# Antibody Fv design against a colicin E3-like ribonuclease domain

Target, from a colicin E3-like ribonuclease domain-containing protein of Pseudomonadota: MRMAYCPAPRTLRGFPKATKVVPKTPIQGGGLRKRWKDVDGTIYEWDYAHGRVEKYDSQGHHQGEFDP

Starting Fv: VH: EVQLVQSGAEVKKPGASVKVSCKASGYTFTDYWMHWVRQAPGQGLEWIGGIDPDDGATIYRRKFQGRVTMTADTSTSTVYMELSSLRSEDTAVYYCARRDIGFYGYWGQGTLVTVSS VL: DVQVTQSPSSLSASVGDRVTITCRSSQSLLDNRGINFLSWYLHKPGKAPQLLIYEASNRASGVPDRFSGSGSGTDFTLTISSLQPEDFATYYCMQSLDTPITFGQGTKVEIK

The site lay in the target's loops: a patch around Met3, Tyr5 and Tyr48, a glycine-rich stretch from Ile27 to Leu32, and the basic residues Lys20 and Lys34. Binder residues are marked HC (heavy chain) or LC (light chain), and unmarked residues are the target's. Numbering is sequential along each chain.

All structures and outcomes were computed, not measured. Each candidate was made from the baseline, the best design up to that point, and only candidates that improved on it were carried forward.

## Candidate 1

Should LC R33Y + LC D98N be adopted, the predicted hold on the target would stay about the same. In CDR-L1, tyrosine kept the contact of LC Arg33 with His50 but lost its hydrogen bond to Gln28. New contacts with Arg2, including a salt bridge from HC Asp100, may have compensated. LC position 98 made no stable contact either way.

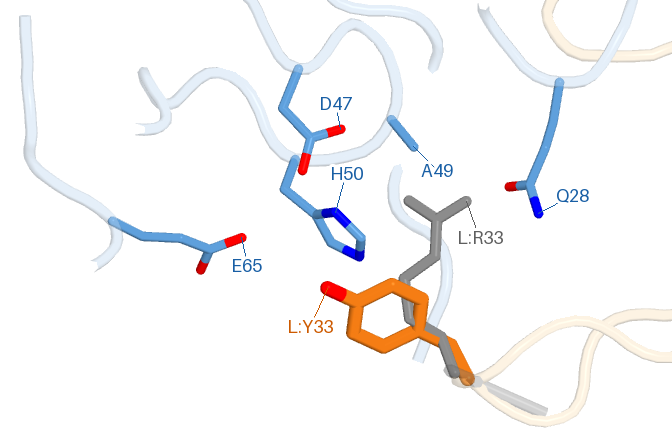
LC R33Y near Gln28 and His50, with the old side chain gray, the new one orange and target residues blue. Dashes in these pictures mark polar contacts in a single prediction; the discussion ignores those that don't recur across predictions.

## Candidate 2

Following HC I101P, predicted binding was greatly reduced. HC Ile101 in CDR-H3 had rested against Tyr5, Tyr48 and Ala49, and the variant could not be placed reliably. Proline probably covered less of this hydrophobic patch while constraining the loop's backbone.

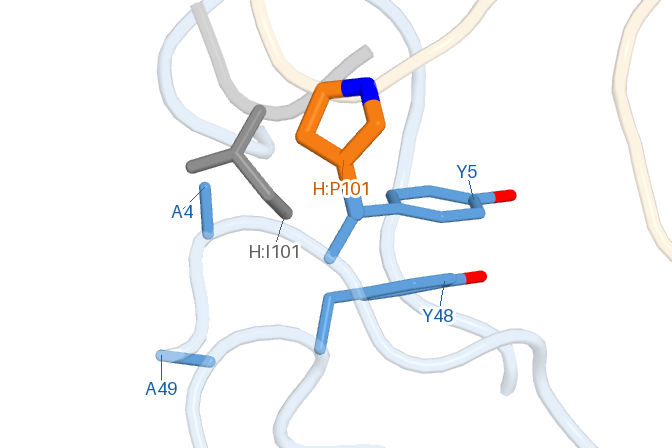
HC I101P beside Tyr5, Tyr48 and Ala49.

## Candidate 3

Status of HC D52E + HC I59T + LC I35M: predicted affinity diminished versus the baseline. HC Glu52 kept the salt bridge to Lys34, and LC Met35 still met Met3. In CDR-H2, HC Ile59 had covered Gly30, Gly31 and Leu32, whereas threonine only grazed Gly31. HC His35 also lost its hydrogen bond to the Gly30 backbone. Poorer packing was a plausible cause, though no change was isolated.

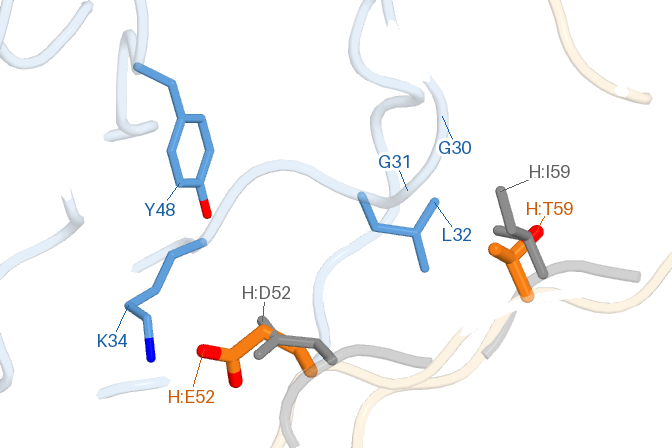
HC I59T + HC D52E with Gly30, Gly31, Leu32 and Lys34.

## Candidate 4

The modelled effect of HC R99E + LC F37D + LC T99N was much weaker target engagement. HC Arg99 had hydrogen-bonded to the backbone of Gln28, Gly29 and Gly30, LC Phe37 had lain against Gln28, and LC Thr99 had skimmed Gly30. No dependable complex emerged. The new carboxylates could supply neither arginine's hydrogen-bond donors nor an aromatic surface, and either loss may have mattered.

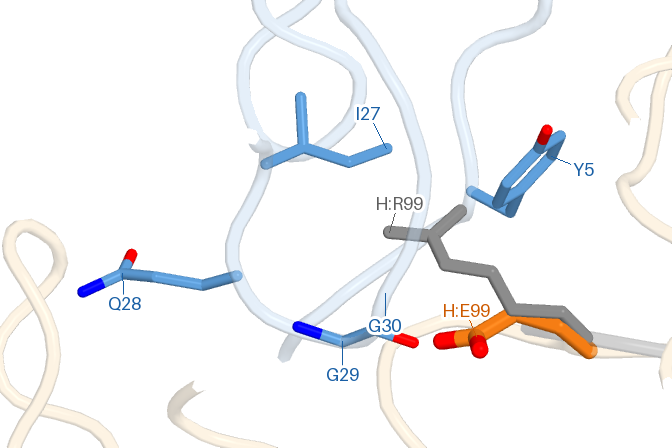
HC R99E, laid onto the baseline's pose, beside Ile27 to Gly30.

## Candidate 5

The computed verdict on HC D54K was a severely impaired binder. HC Asp54 in CDR-H2 had formed salt bridges with Lys20 and Lys34, and the variant's placement was uncertain. Reversing the charge likely turned attraction into repulsion.

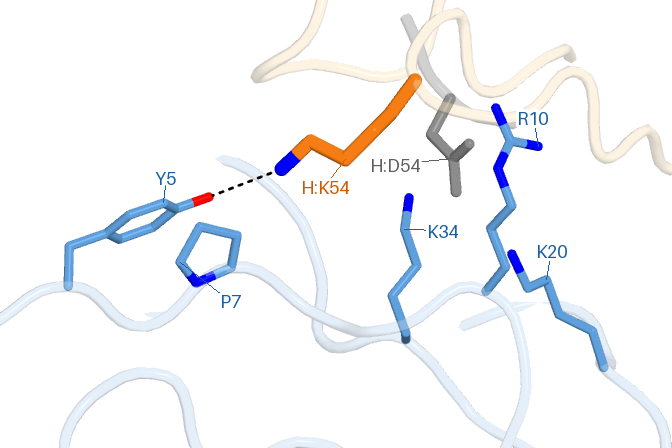
HC D54K near Arg10, Lys20 and Lys34.

## Candidate 6

With HC D100T, the target was expected to be held more tightly. This CDR-H3 position touched Tyr5 before and after. Elsewhere, LC Asp31 gained a hydrogen bond to Gln28, and LC Arg33 left His50. A neutral side chain may be easier to bury against an aromatic ring than a carboxylate. This candidate became the baseline.

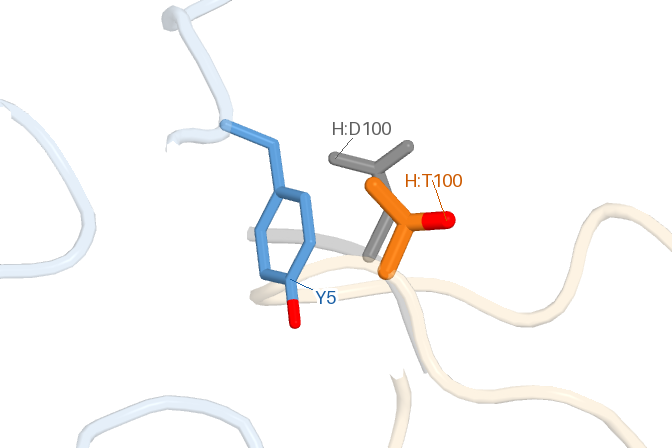
HC D100T beside Tyr5.

## Candidate 7

Following LC R33P + LC N58K, modelled binding was reduced. LC position 33 exchanged its hydrogen bond to Gln28 for contact with Met3, while LC position 58 lost its marginal reach to Met1 and Arg2. LC Phe37 and LC Glu55 also lost interactions with Met3, suggesting a poorer fit around the target's N-terminal segment.

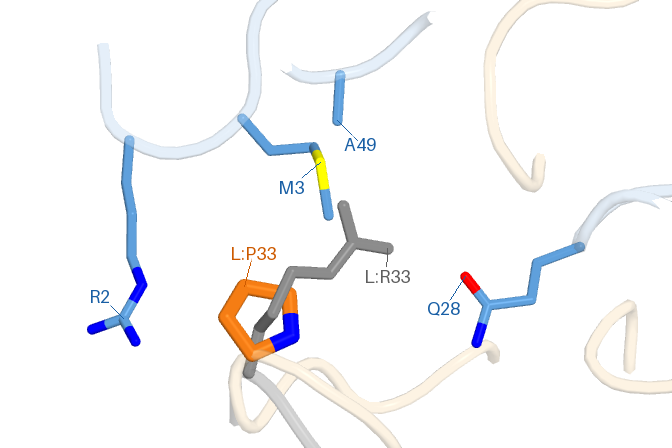
LC R33P with Arg2, Met3 and Gln28.

## Candidate 8

Status of HC I59S + LC L97N + LC D98N: computed affinity fell below the baseline. LC Asn97 hydrogen-bonded to Gln28 where leucine had packed, but LC Asp31 lost its own bond there. LC position 98 stayed out of contact. HC Ser59 retained only a faint touch on Gly31. As in candidate 3, a smaller, polar residue there gave up Gly30 and Leu32, which may have contributed.

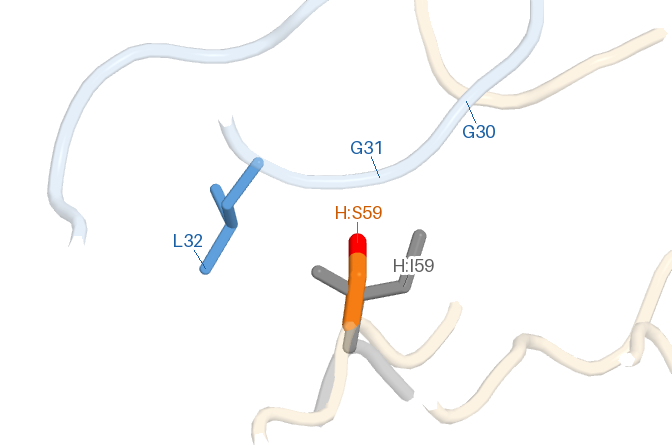
HC I59S beside Gly30, Gly31 and Leu32.

## Candidate 9

The effect of LC I101A was a drop in predicted target engagement. This CDR-L3 isoleucine had only brushed Gly29 and Gly30, and alanine settled against Gly29. HC Trp47 gained contact with Gly30, but HC His35 lost its bond to that residue, HC Ile59 left Leu32, and HC Arg99 left Ile27. The glycine-rich loop seemed to sit less favorably on this baseline once the side chain was shortened.

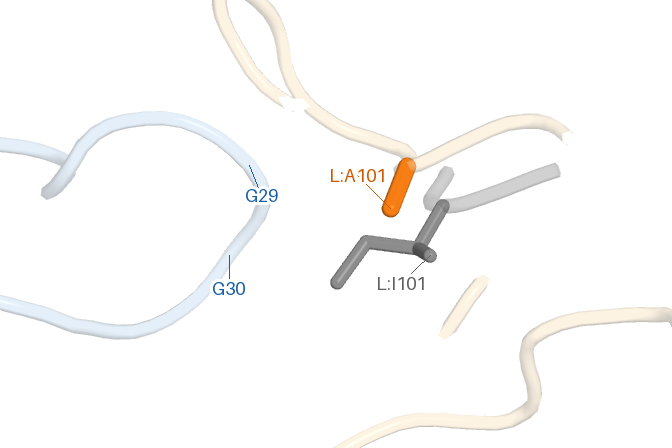
LC I101A next to Gly29 and Gly30.

## Candidate 10

For HC R99E + LC R33P + LC S96N, the predicted verdict was a far poorer binder. Each original residue had hydrogen-bonded to the glycine-rich loop, LC Ser96 through its backbone, and no reliable arrangement was found for the variant. HC R99E, shared with candidate 4, was a suspect because a carboxylate pairs poorly with backbone carbonyls, but it was not tested alone.

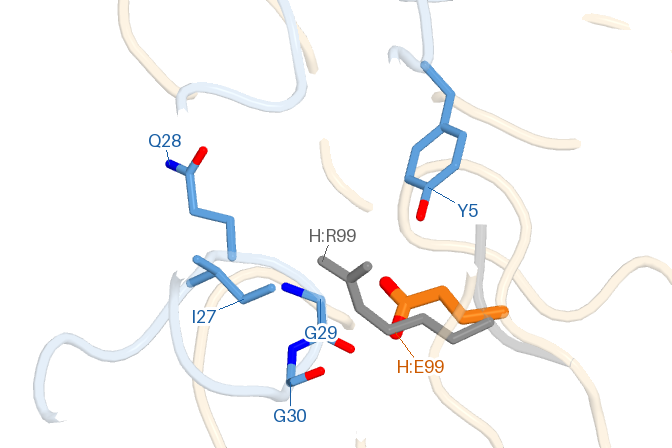
HC R99E, superimposed on the baseline's pose, near Tyr5 and Ile27 to Gly30.

## Candidate 11

Adopting HC R99S + HC I101L was predicted to tighten the hold on the target. HC Ser99 gave up arginine's hydrogen bonds and scarcely reached Gly29, while HC Leu101 kept Met3, Tyr5 and Tyr48. HC Gly102 gained a backbone-to-backbone hydrogen bond with Gly29, which LC Phe37 now also touched, although HC His35 and LC Asp31 lost their bonds. The smaller serine may have let the target loop approach the CDR-H3 backbone. Both changes entered the baseline, their separate contributions unknown.

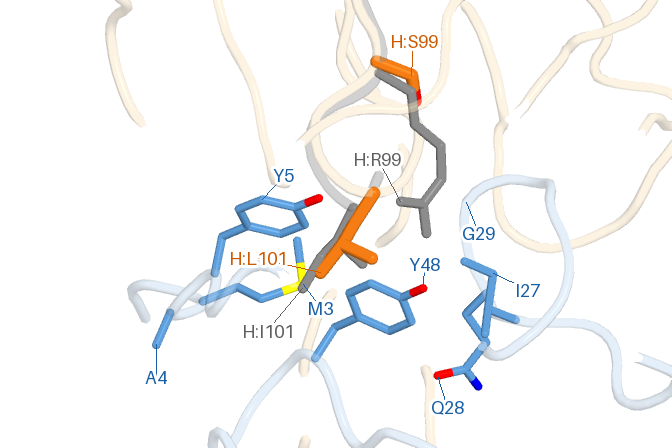
HC I101L + HC R99S with Met3, Tyr5, Gln28, Gly29 and Tyr48.

## Candidate 12

Following LC R33K, computed binding was reduced. LC Arg33 had touched Met3 and hydrogen-bonded to Gln28, whereas lysine lay against His50. The charge was preserved, so arginine's reach and bonding geometry probably mattered on this baseline.

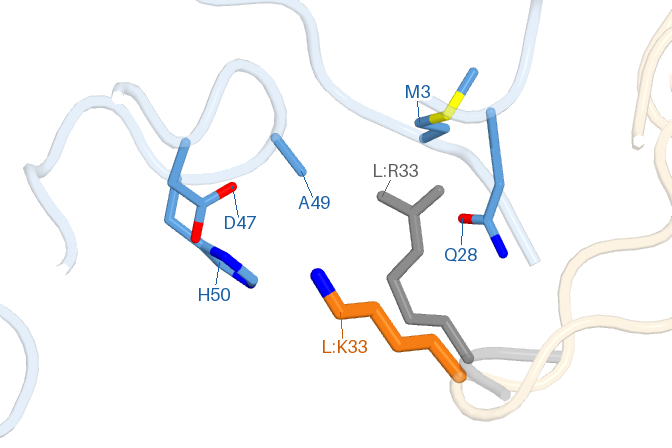
LC R33K near Met3, Gln28 and His50.

## Candidate 13

Status of HC Y32A + LC D31A: predicted affinity sharply diminished. HC Tyr32 in CDR-H1 had leaned on Tyr5, and LC Asp31 on Gln28. The variant had no trustworthy binding mode, perhaps because the truncations removed support from separate parts of the site at once.

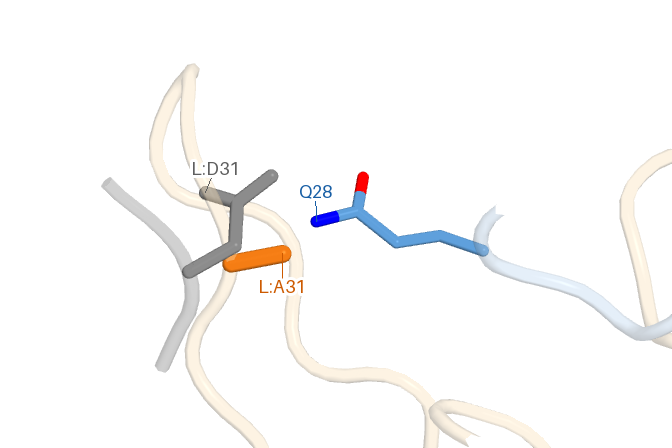
LC D31A beside Gln28.

## Candidate 14

The effect of HC Y32N on modelled target engagement was a reduction. Asparagine hardly reached Tyr5, and other contacts lapsed, including that of HC Leu101 with Tyr48. This single change suggested that Tyr5 is better served by a broad ring than by a short amide.

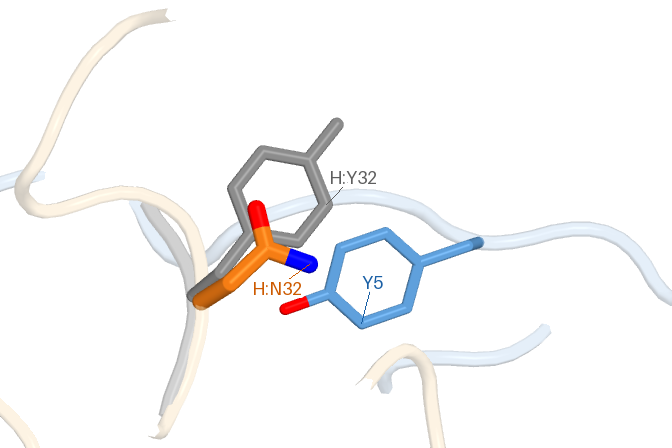
HC Y32N next to Tyr5.

## Candidate 15

The computed verdict on HC D54E + HC D55L + LC L97F was an impaired binder. HC Glu54 kept the lysine salt bridges, LC Phe97 stayed on Gln28, and HC Leu55 met Lys20 where aspartate had grazed Pro23 and Lys34. These local contacts did not explain the decline. Losses nearby might have, since Gln28 lost its contact with LC Asp31 and its bond to LC Arg33.

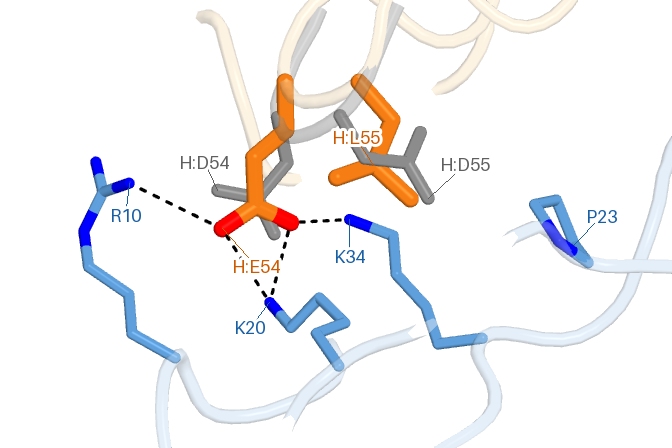
HC D54E + HC D55L with Arg10, Lys20, Pro23 and Lys34.

## Candidate 16

Should HC Y32F + HC W33Y + LC R33I be adopted, the predicted hold would be far weaker. HC Phe32 still met Tyr5. HC Tyr33 kept Gly31 but replaced tryptophan's packing against Leu32 with a hydrogen bond to its backbone. LC Ile33 lost both Met3 and Gln28. Thinner coverage in several places may have added up, with no one change clearly responsible.

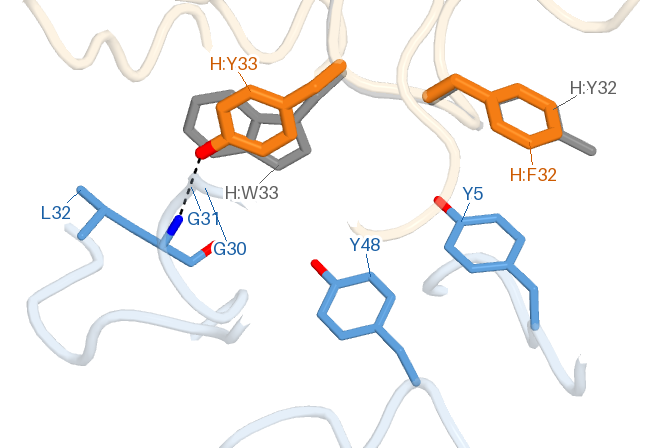
HC W33Y + HC Y32F near Tyr5, Gly31 and Leu32.

## Candidate 17

Following HC L101I + LC R33K + LC I101A, predicted binding was greatly enhanced. The restored HC Ile101 kept leucine's contacts and added Gln28 and Ala49. LC Lys33 made no lasting contact, and LC Ala101 only brushed Gly29. HC Trp33 gained a hydrogen bond to the Leu32 backbone, HC Trp47 met Gly30 as HC Ile59 left it, and the backbone bond of HC Gly102 moved from Gly29 to Gln28.

Each LC change had been unfavorable alone, so their effects appeared to depend on their surroundings. Possibly HC Ser99 and LC Ala101 together made room for the target loop to settle differently. All three changes were kept.

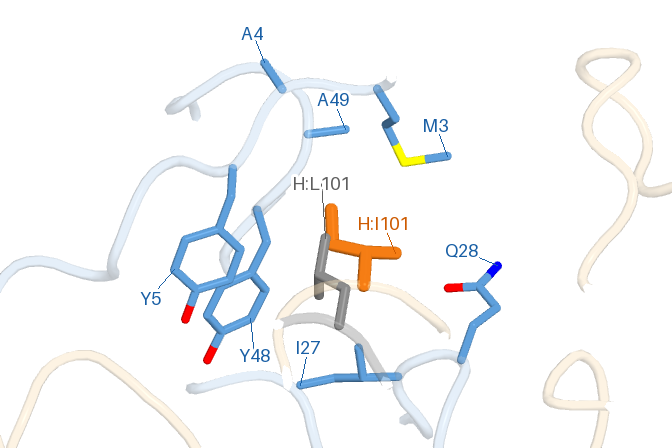
HC L101I among Met3, Tyr5, Gln28, Tyr48 and Ala49.

## Final design

Candidate 17 was the best overall, with predicted binding far better than at the start. Its net changes were HC R99S + HC D100T + LC R33K + LC I101A.

Final Fv: VH: EVQLVQSGAEVKKPGASVKVSCKASGYTFTDYWMHWVRQAPGQGLEWIGGIDPDDGATIYRRKFQGRVTMTADTSTSTVYMELSSLRSEDTAVYYCARSTIGFYGYWGQGTLVTVSS VL: DVQVTQSPSSLSASVGDRVTITCRSSQSLLDNKGINFLSWYLHKPGKAPQLLIYEASNRASGVPDRFSGSGSGTDFTLTISSLQPEDFATYYCMQSLDTPATFGQGTKVEIK

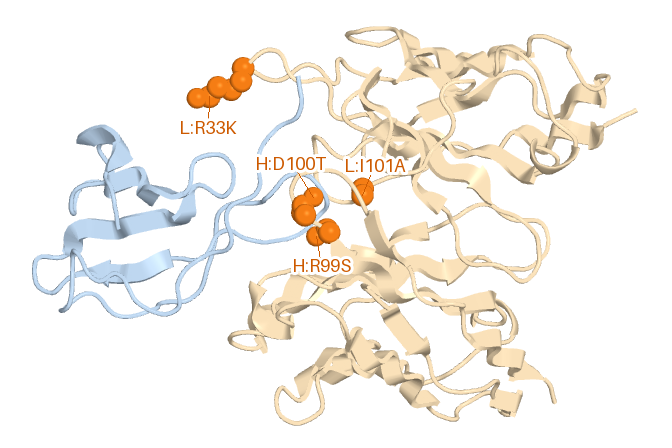
The whole final complex, with the target pale blue, the binder pale orange and side chains that differ from the start as orange spheres.

## What the target wants

At the Tyr5 patch, the predictions favored uncharged packing: an aromatic ring at HC 32, threonine over aspartate at HC 100, and a branched hydrophobic residue at HC 101, isoleucine in the best design. LC Ile35 and LC Phe37 covered neighboring Met3. At the basic patch they favored acids, with HC Asp52 paired to Lys34 and HC Asp54 to Arg10, Lys20 and Lys34.

The glycine-rich loop offered largely backbone. The best design hydrogen-bonded to it through HC Trp33, HC Gly102, HC Tyr104 and LC Ser96, and covered Leu32 with HC Trp33 and HC Ile59. Small residues at HC 99 and LC 101, like lysine at LC 33, were favored only as parts of combinations.

The predictions argued directly against lysine at HC 54, proline at HC 101 and asparagine at HC 32. With less certainty, because other changes came along, they also disfavored glutamate at HC 99 and small polar residues at HC 59.